# A helical minibinder against a phosphate transporter's substrate-binding protein

A glycine lay in the middle of the binding site, leaving a shallow hollow on an exposed helix, with glutamates toward one end and arginines toward the other. The target was a phosphate ABC transporter substrate-binding protein from Alphaproteobacteria, possibly a single domain of it. All structures and binding effects described here were computed, not measured.

Target sequence: MVNPYKLDMYLATQTADLFAELQAVVCADIDFTSCLPEQVRQKLYLGQICGIDFANSRADDYRYLATFSLADQAVPPGYYRSVLVTPAKGGLASLDAFSPEKHLVAINEAGSFSGAITFSRRMFGSGKHMFPRYQITGSHIASLGCIARADAMLASIDCLSFQMALHETPEVEQQIRVLGYTDPFPGLPFVTSAQMPEEICELMTGRLVRFIKGDRAKLWADRLGVVGITCLSADTYQQMRSV

Starting binder, 94 residues: SAEARANYKRLAQKLELIISLILALEAKPGFSPEGWSEASSAARQKLTRAIDRLEARYNELVAFVEETGLNSPAVRRFRSKVSDYIAEQKRLRQ

Modelled complex:
């Protein structure tokens, strides 16, 4: 049986307890096997997926529930942005000093919206523009590590991953310098199977809202910068397909 | 009794479902306590009806607790939380 939960996008030692409790609270006392047909395209009770994957999905794949809202007041509720970072020692003086042919960038993975697509869009005006010199690192945390060691000159780090890294390893802040941010983009959607009954979706969304604002609110804010829940429109995610 | 506790749980679950609906409605963009005056007439009506239903179901639960005497500390805490929530929702809307 495939695991019907996907809550691993921001999973780390310091967040594992938060996501485990989130799953338990949101999904409590729901008989999911009774809620769904035996044959569904995506058997998912609760998960987060990439916004671009949601945008590219079929109408019968997923049903949207909600998106985290961040403490960062420079973005609208439900929107994220990436942090553009350089080495503290020997790094770029500003984003204007970036020279694509000379400076190596760190990219978590080629298809990443937060770490590659919006990075290219910010630096070149197009999400389809490839950096001439890049290193694939495998994760946002690994990209930040490359910057901290001065192994690369610039990286685009998802803001939740950035907050998590600073919480886990505060000394990193002394090893990097923030040069700016990408434009805001819709954050990772919480989704369920497209065939999930509407009243169950509303129940899960309401439980998400209550949980994030509940007894654990300070931990969510401190570890990930999460302060609430917003329900964006499906059209919002469709716009992520535009270059 | 076991039957009384089971009936209480059903009543409490109905309250939690309505509260979850209200919270989901309030999570929509441009629809918050601060955005009430700018919400559509249909959205305001839906939320008002949900709050009215919550209060009606709360009164049923209170009547059941008074009739059965099932008023443990956990039951009293739940009643107080729901009562406070209803009062706050009404205050925010007028």
């Amino acid at each position: 049986m495939v695991n019907p939960y996907k809550l691993d996008m921001y999973l780390a030692t310091q967040t594992a307890d938060l996501f485990a409790e989130l799953q338990a609270v949101v999904c409590a006392d729901i008989d999911f096997t009774s809620c769904l047909p035996e044959q569904v395209r995506q058997k998912l009770y609760l998960g987060q997926i990439c916004g671009i994957d949601f945008a590219n999905s079929r109408a019968d794949d997923y049903r949207y529930l909600a998106t985290f809202s961040l403490a960062d007041q420079a973005v609208p509720p439900g929107y994220y942005r990436s942090v553009l970072v350089t080495p503290a020692k020997g790094g770029l003086a500003s984003l204007d000093a970036f020279s694509p042919e000379k400076h190596l960038v760190a990219i978590n993975e080629a298809g990443s919206f937060s770490g590659a697509i919006t990075f290219s869009r910010r630096m070149f005006g197009s999400g389809k523009h490839m950096f001439p010199r890049y290193q694939i690192t495998g994760s946002h945390i690994a990209s930040l590590g490359c910057i901290a060691r001065a192994d690369a000159m610039l990286a685009s780090i998802d803001c939740l991953s950035f907050q998590m890294a600073l919480h886990e390893t505060p000394e990193v802040e002394q090893q990097i310098r923030v040069l700016g941010y990408t434009d805001p983009f819709p954050g990772l959607p919480f989704v369920t199977s497209a065939q999930m009954p509407e009243e169950i979706c509303e129940l899960m969304t309401g439980r998400l809202v209550r949980f994030i604002k509940g007894d654990r609110a300070k931990l969510w804010a401190d570890r990930l910068g999460v302060v609430g829940i917003t329900c964006l429109s499906a059209d919002t995610y469709q716009q992520m397909r535009s270059v | 009794s076991a039957e009384a506790r089971a009936n209480y749980k059903r009543l409490a679950q109905k309250l939690e479902l309505i509260i979850s609906l209200i919270l989901a409605l309030e999570a929509k963009p441009g629809f918050s306590p601060e955005g009430w005056s700018e919400a559509s007439s249909a959205a305001r009506q839906k939320l008002t009806r949900a709050i009215d239903r919550l209060e009606a179901r709360y009164n049923e639960l209170v009547a059941f607790v008074e009739e059965t005497g099932l008023n443990s500390p956990a039951v009293r805490r739940f009643r107080s939380k729901v009562s406070d929530y209803i009062a706050e929702q009404k205050r925010l809307r007028q």

The binder's first helix ran across that glycine, target G206. Binder L17, S20, L23 and A24 covered the target surface from L203 to R210, while A27 and P29 met the target loop at C231. Below, every change is in the binder, and residues numbered above 100 belong to the target.

## Trial 1: L to Y at position 23

L23, in the first helix, rested against G206, V209 and R210. With tyrosine there, the modelled interaction got stronger, and this variant became the current lead. Y23 kept the same partners, its flat ring probably covering the glycine and the arginine's aliphatic stem more fully. Elsewhere, binder E16 gained a salt bridge with R210, and K28 reached C231.

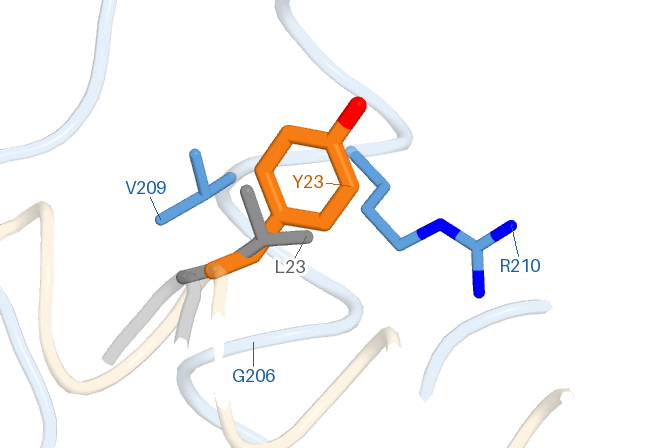
L to Y at position 23 beside G206, V209 and R210, with the old side chain gray, the new one orange and target residues blue. In every panel, a dashed line is a polar contact in that particular model; only those that persist from model to model count as bonds in the text.

## Trial 2: A to L at position 24, P to N at 29, K to I at 46

A24 touched E202 and T205, loop residue P29 grazed C231, and K46 in the third helix formed a salt bridge with E202. The combination was predicted to be severely damaging. No reliable binding arrangement emerged. Crowding at 24, a looser loop or the missing charge could each have contributed.

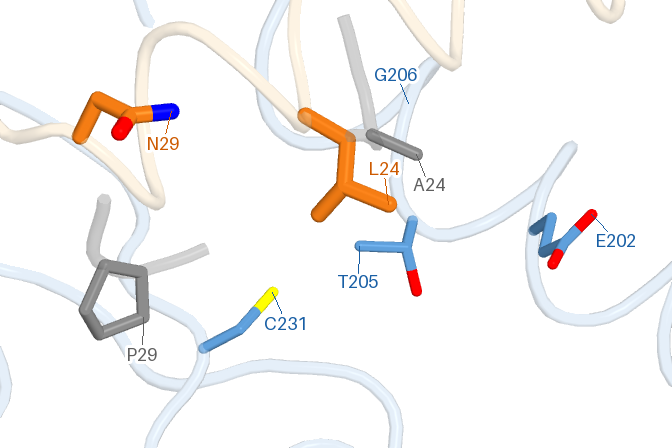
The changes at 24 and 29, with target E202, T205, G206 and C231.

## Trial 3: Q to R at position 13

Q13, in the first helix, had no lasting contact with the target. Arginine was predicted to be tolerated, without displacing the current lead. It only brushed target D29, apparently too distant for the opposite charges to matter.

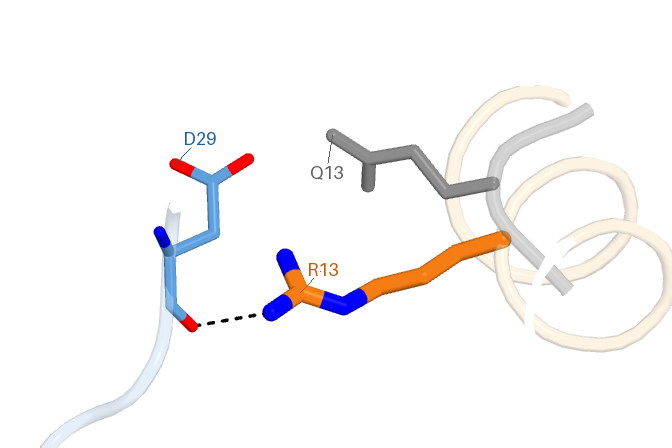
Q to R at position 13, with target D29.

## Trial 4: L to R at position 21

L21 lay against E202. The modelled interaction was essentially unchanged, and leucine stayed. R21 kept the contact and added a salt bridge with E202, but exposed ion pairs often barely repay the cost of shedding water.

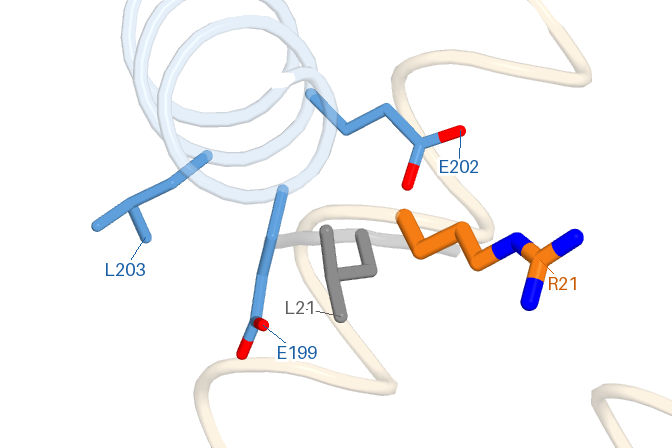
L to R at position 21, with target E199, E202 and L203.

## Trial 5: L to I at position 17, S to F at 20, L to S at 21

L17 touched L203 and L21 touched E202, while S20 sat against L203 and G206 and hydrogen-bonded to R210. Together the changes were predicted to be tolerated, and none was kept. I17 met E199 instead, F20 spread over L203, G206 and R207, and S21 still reached E202. The extra coverage may have offset the loss of serine's hydrogen bond and of the E16–R210 salt bridge.

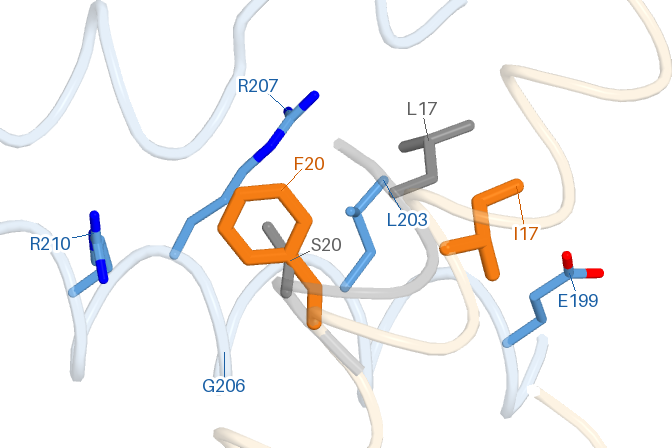
The changes at 17 and 20, with target E199, L203, G206, R207 and R210.

## Trial 6: L to V at position 17

L17 leaned on the hydrophobic side chain of L203. Valine made the modelled interaction much stronger and was carried forward. V17 touched the same residue, so the contacts did not explain the gain. Perhaps the shorter side chain let the helices settle together more comfortably.

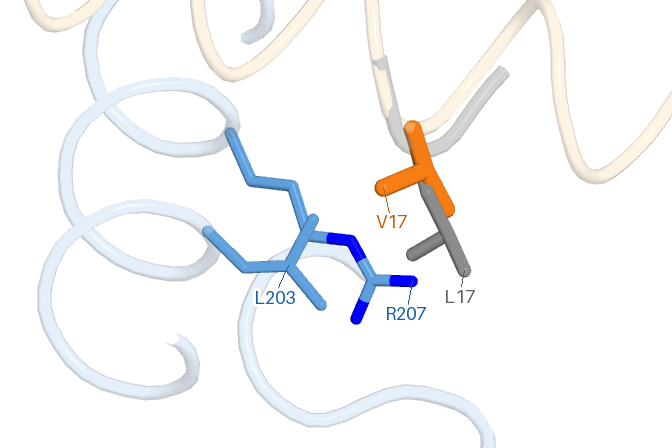
L to V at position 17, with target L203 and R207.

## Trial 7: L to F at position 21

In the current lead, L21 still adjoined E202. Phenylalanine was predicted to be highly damaging. It too touched E202, leaving the cause unclear. Since arginine had been accepted, a broad, rigid ring may have been the difficulty, more than length.

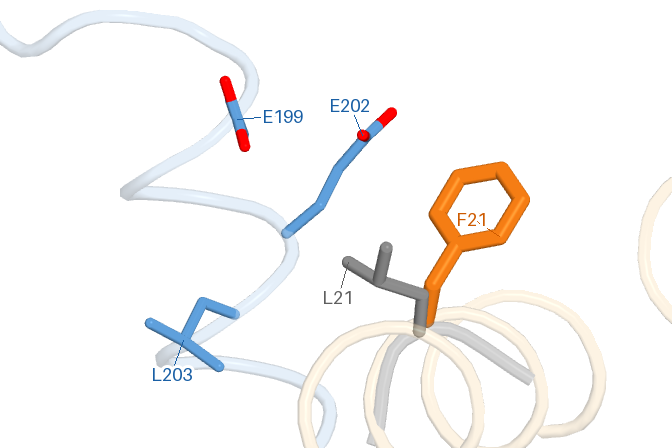
L to F at position 21, with target E199, E202 and L203.

## Trial 8: V to K at position 17, A to Q at 27, K to R at 46

V17 contacted L203, the backbone of A27 hydrogen-bonded to T230 and C231, and K46 now had no regular partner. The modelled interaction got far weaker, and the binder could not be placed with confidence. Lysine beside hydrophobic L203 was one plausible cause among the changes.

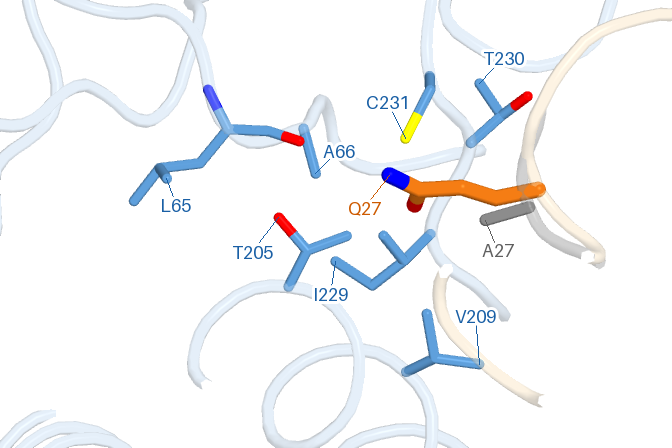
A to Q at position 27, overlaid on the earlier design's pose, near target V209, T230 and C231.

## Trial 9: A to S at position 27

A27 lay at the end of the first helix, its backbone bonded to T230 and C231. Serine was predicted to be damaging. It touched C231 and kept that backbone bond, but lost the one to T230. A hydroxyl may have been awkward to accommodate so close to the target loop.

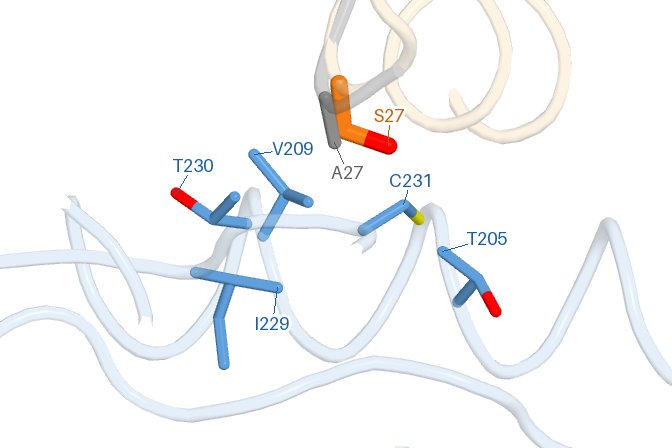
A to S at position 27, with target V209, T230 and C231.

## Trial 10: S to Y at position 20, Y to R at 23, P to R at 29

S20 and Y23 both engaged G206 and R210, Y23 also met V209, and P29 skimmed C231. A much weaker modelled interaction resulted, with no dependable pose. R23 would have brought positive charge beside R210, although its effect could not be separated from the others.

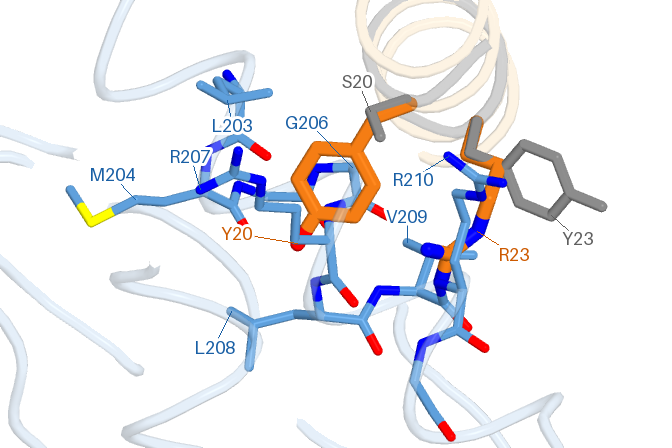
The changes at 20 and 23, overlaid on the earlier design's pose, near target G206, R207, V209 and R210.

## Trial 11: A to Q at position 27

This change, now made alone, again replaced the alanine whose backbone bonded to T230 and C231. The modelled interaction got weaker. Q27 lay against V209 and C231 without either hydrogen bond, and K28 left C231. New contacts of L21 with L203 and K46 with E202 did not compensate. Like serine, glutamine was larger and more polar than alanine, which apparently suited this spot poorly.

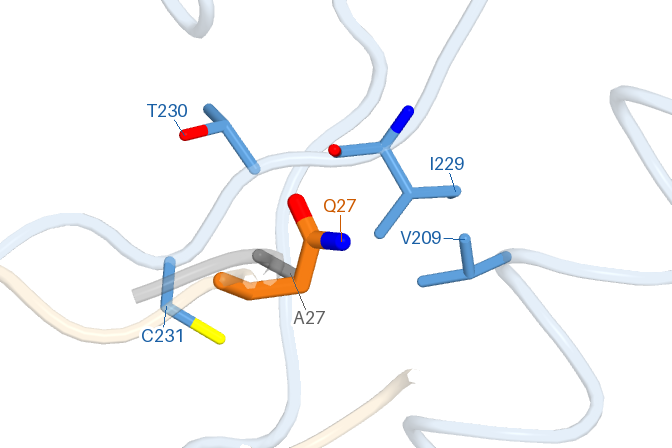
A to Q at position 27, with target V209, I229, T230 and C231.

## Trial 12: E to Q at position 16, A to W at 27, K to N at 28

E16 held R210 by a salt bridge and a backbone hydrogen bond, while A27 and K28 met the loop at C231. These changes were predicted to be very damaging, and no convincing complex formed. Both the lost charge and the bulky tryptophan were possible causes.

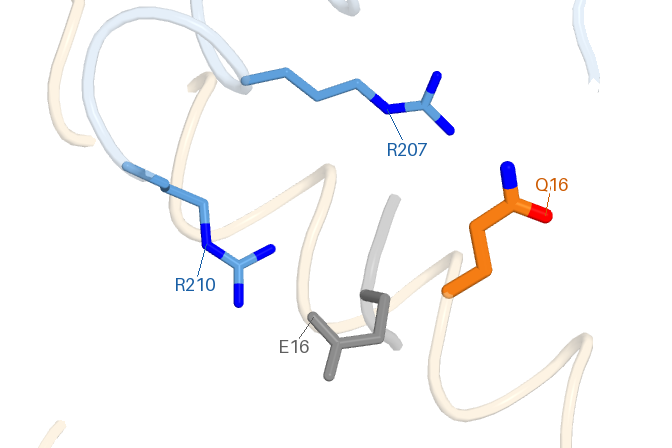
E to Q at position 16, overlaid on the earlier design's pose, with target R207 and R210.

## Trial 13: E to H at position 16, Y to F at 23, A to K at 24

E16 paired with R210, Y23 covered G206, V209 and R210, and A24 touched T205. The modelled interaction weakened sharply, leaving the binder's placement uncertain. Losing the acid or crowding T205 could have been responsible, so the value of tyrosine's hydroxyl remained unknown.

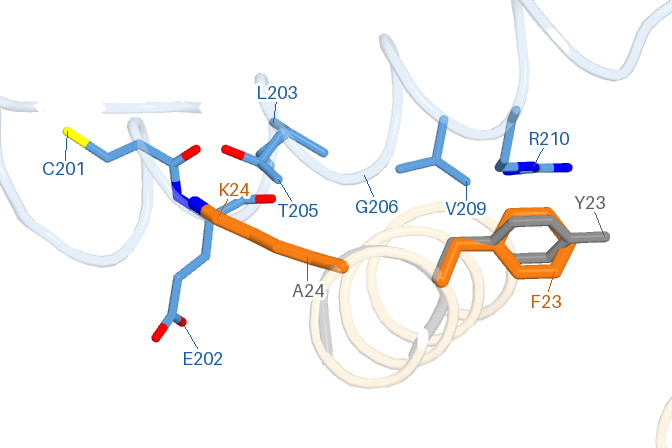
The changes at 23 and 24, overlaid on the earlier design's pose, near target T205, G206, V209 and R210.

## Trial 14: S to H at position 20

S20 sat over G206 and hydrogen-bonded to R210. Histidine alone was predicted to be severely damaging, and yielded no trustworthy pose. Size seemed an incomplete explanation, because phenylalanine had been accommodated in trial 5. Burying a polar ring without suitable partners may have been costly.

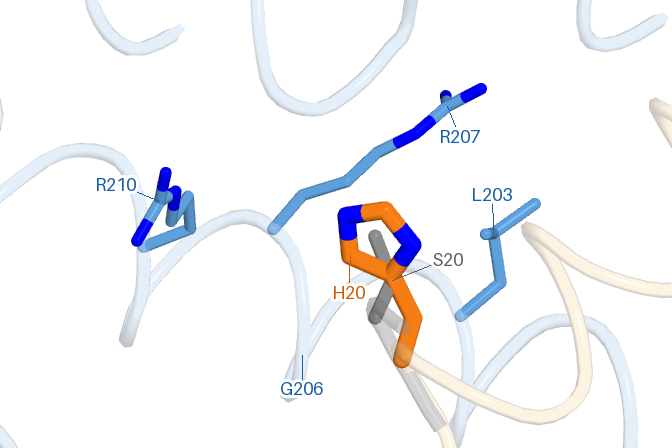
S to H at position 20, with target L203, G206, R207 and R210.

## Trial 15: E to Y at position 16, S to D at 20, A to H at 24

E16 and S20 made polar contacts with R210, and A24 adjoined T205. Replacing them left the modelled interaction far weaker, with no settled arrangement. Any benefit of aspartate near the arginines may have been outweighed by burying its charge or by the rings introduced on either side.

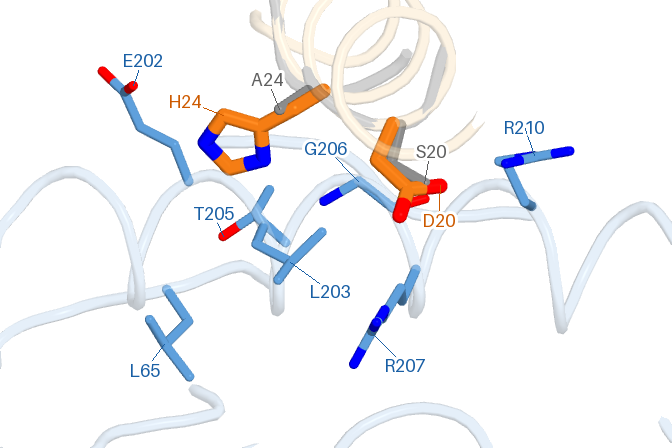
The changes at 20 and 24, overlaid on the earlier design's pose, near target T205, G206, R207 and R210.

## Trial 16: E to D at position 16, I to E at 19, K to M at 28

E16 formed a salt bridge with R210, I19 rested against that arginine, and K28 touched C231. The set was predicted to be highly advantageous, and became the current lead. D16 bridged both R207 and R210, E19 added a salt bridge with R210, and M28 only grazed C231. A27 lost its backbone bonds, but P29 closed against C231, and binder R49 and R53 reached E198. Better charge matching was the likely reason, though no change was tested alone.

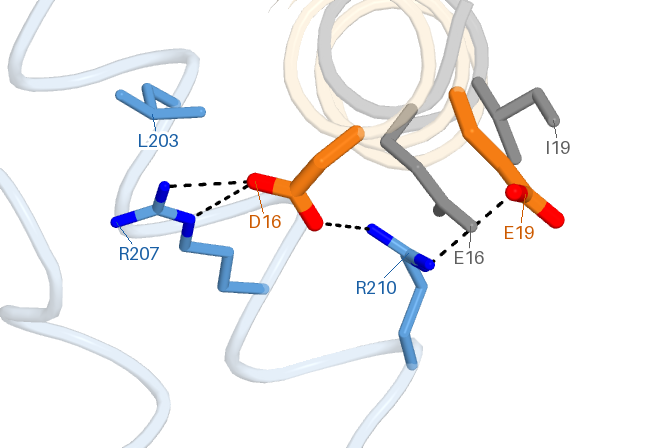
The changes at 16 and 19, with target L203, R207 and R210.

## Trial 17: S to Q at position 20

S20 still touched G206 and bonded to R210. With glutamine, the modelled interaction got much weaker. Q20 contacted L203, G206 and R207 and hydrogen-bonded to the R207 backbone, and A27 regained its bond to C231. D16 lost its bridge to R207 and its backbone bond to R210, and E19 no longer rested against R210. As with histidine, a larger polar group may have been hard to bury.

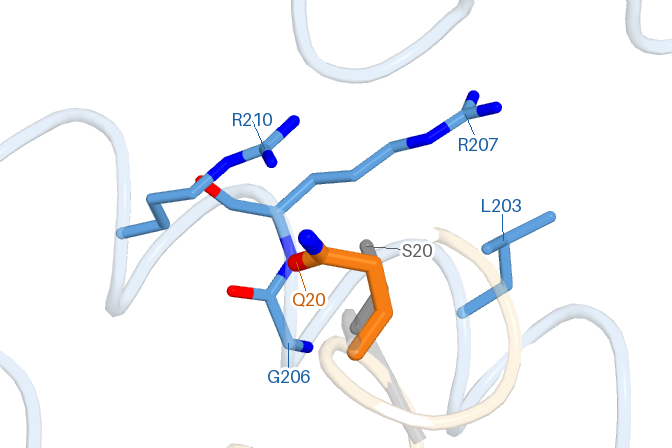
S to Q at position 20, with target L203, G206, R207 and R210.

## Trial 18: S to L at position 20

The same serine, over G206 and bonded to R210, was replaced by leucine. This was predicted to be tolerated, and the current lead stood. L20 covered L203, G206, R207 and R210, while L21 reached L203, P29 reached S233 and A27 bonded to C231. D16 and E19 lost the same contacts as with glutamine, so those losses alone could not explain trial 17. Hydrophobic burial probably compensated here.

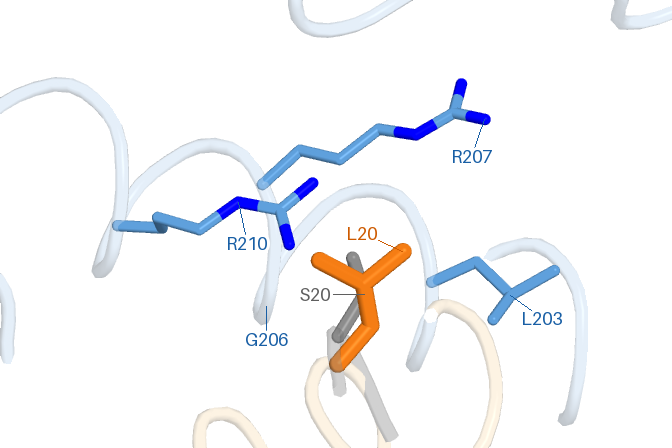
S to L at position 20, with target L203, G206, R207 and R210.

## The final design

The best design came from trial 16 and carried D16, V17, E19, Y23 and M28. Its interface was modelled with confidence, and its predicted binding was much stronger than the starting binder's.

Final sequence: SAEARANYKRLAQKLDVIESLIYALEAMPGFSPEGWSEASSAARQKLTRAIDRLEARYNELVAFVEETGLNSPAVRRFRSKVSDYIAEQKRLRQ

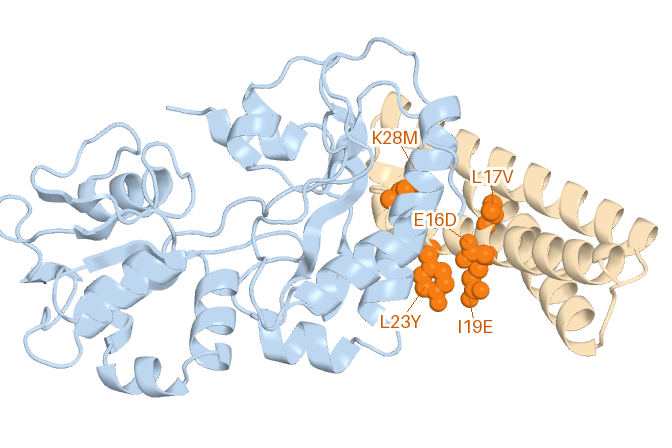
The final complex, with the target pale blue, the binder pale orange and side chains that differ from the start as orange spheres.

## What the target wanted

The predictions favored charge matching at both ends of the site. Binder D16 and E19 faced R207 and R210, while R49, R53 and R57 in the third helix faced E198, E199 and E202, although these binder arginines were never varied.

In the middle, they favored tyrosine over leucine at 23 and valine over leucine at 17. Position 20, above G206, accepted serine or hydrophobic leucine, and position 21 accepted leucine or arginine. Alanine remained the preferred residue at 27, and also at 24, where larger residues were tried only in combinations.

The changes to avoid, by these predictions, were histidine or glutamine at 20, phenylalanine at 21, and serine or glutamine at 27. Removing the acid at 16 also looked risky, though it was never tested alone.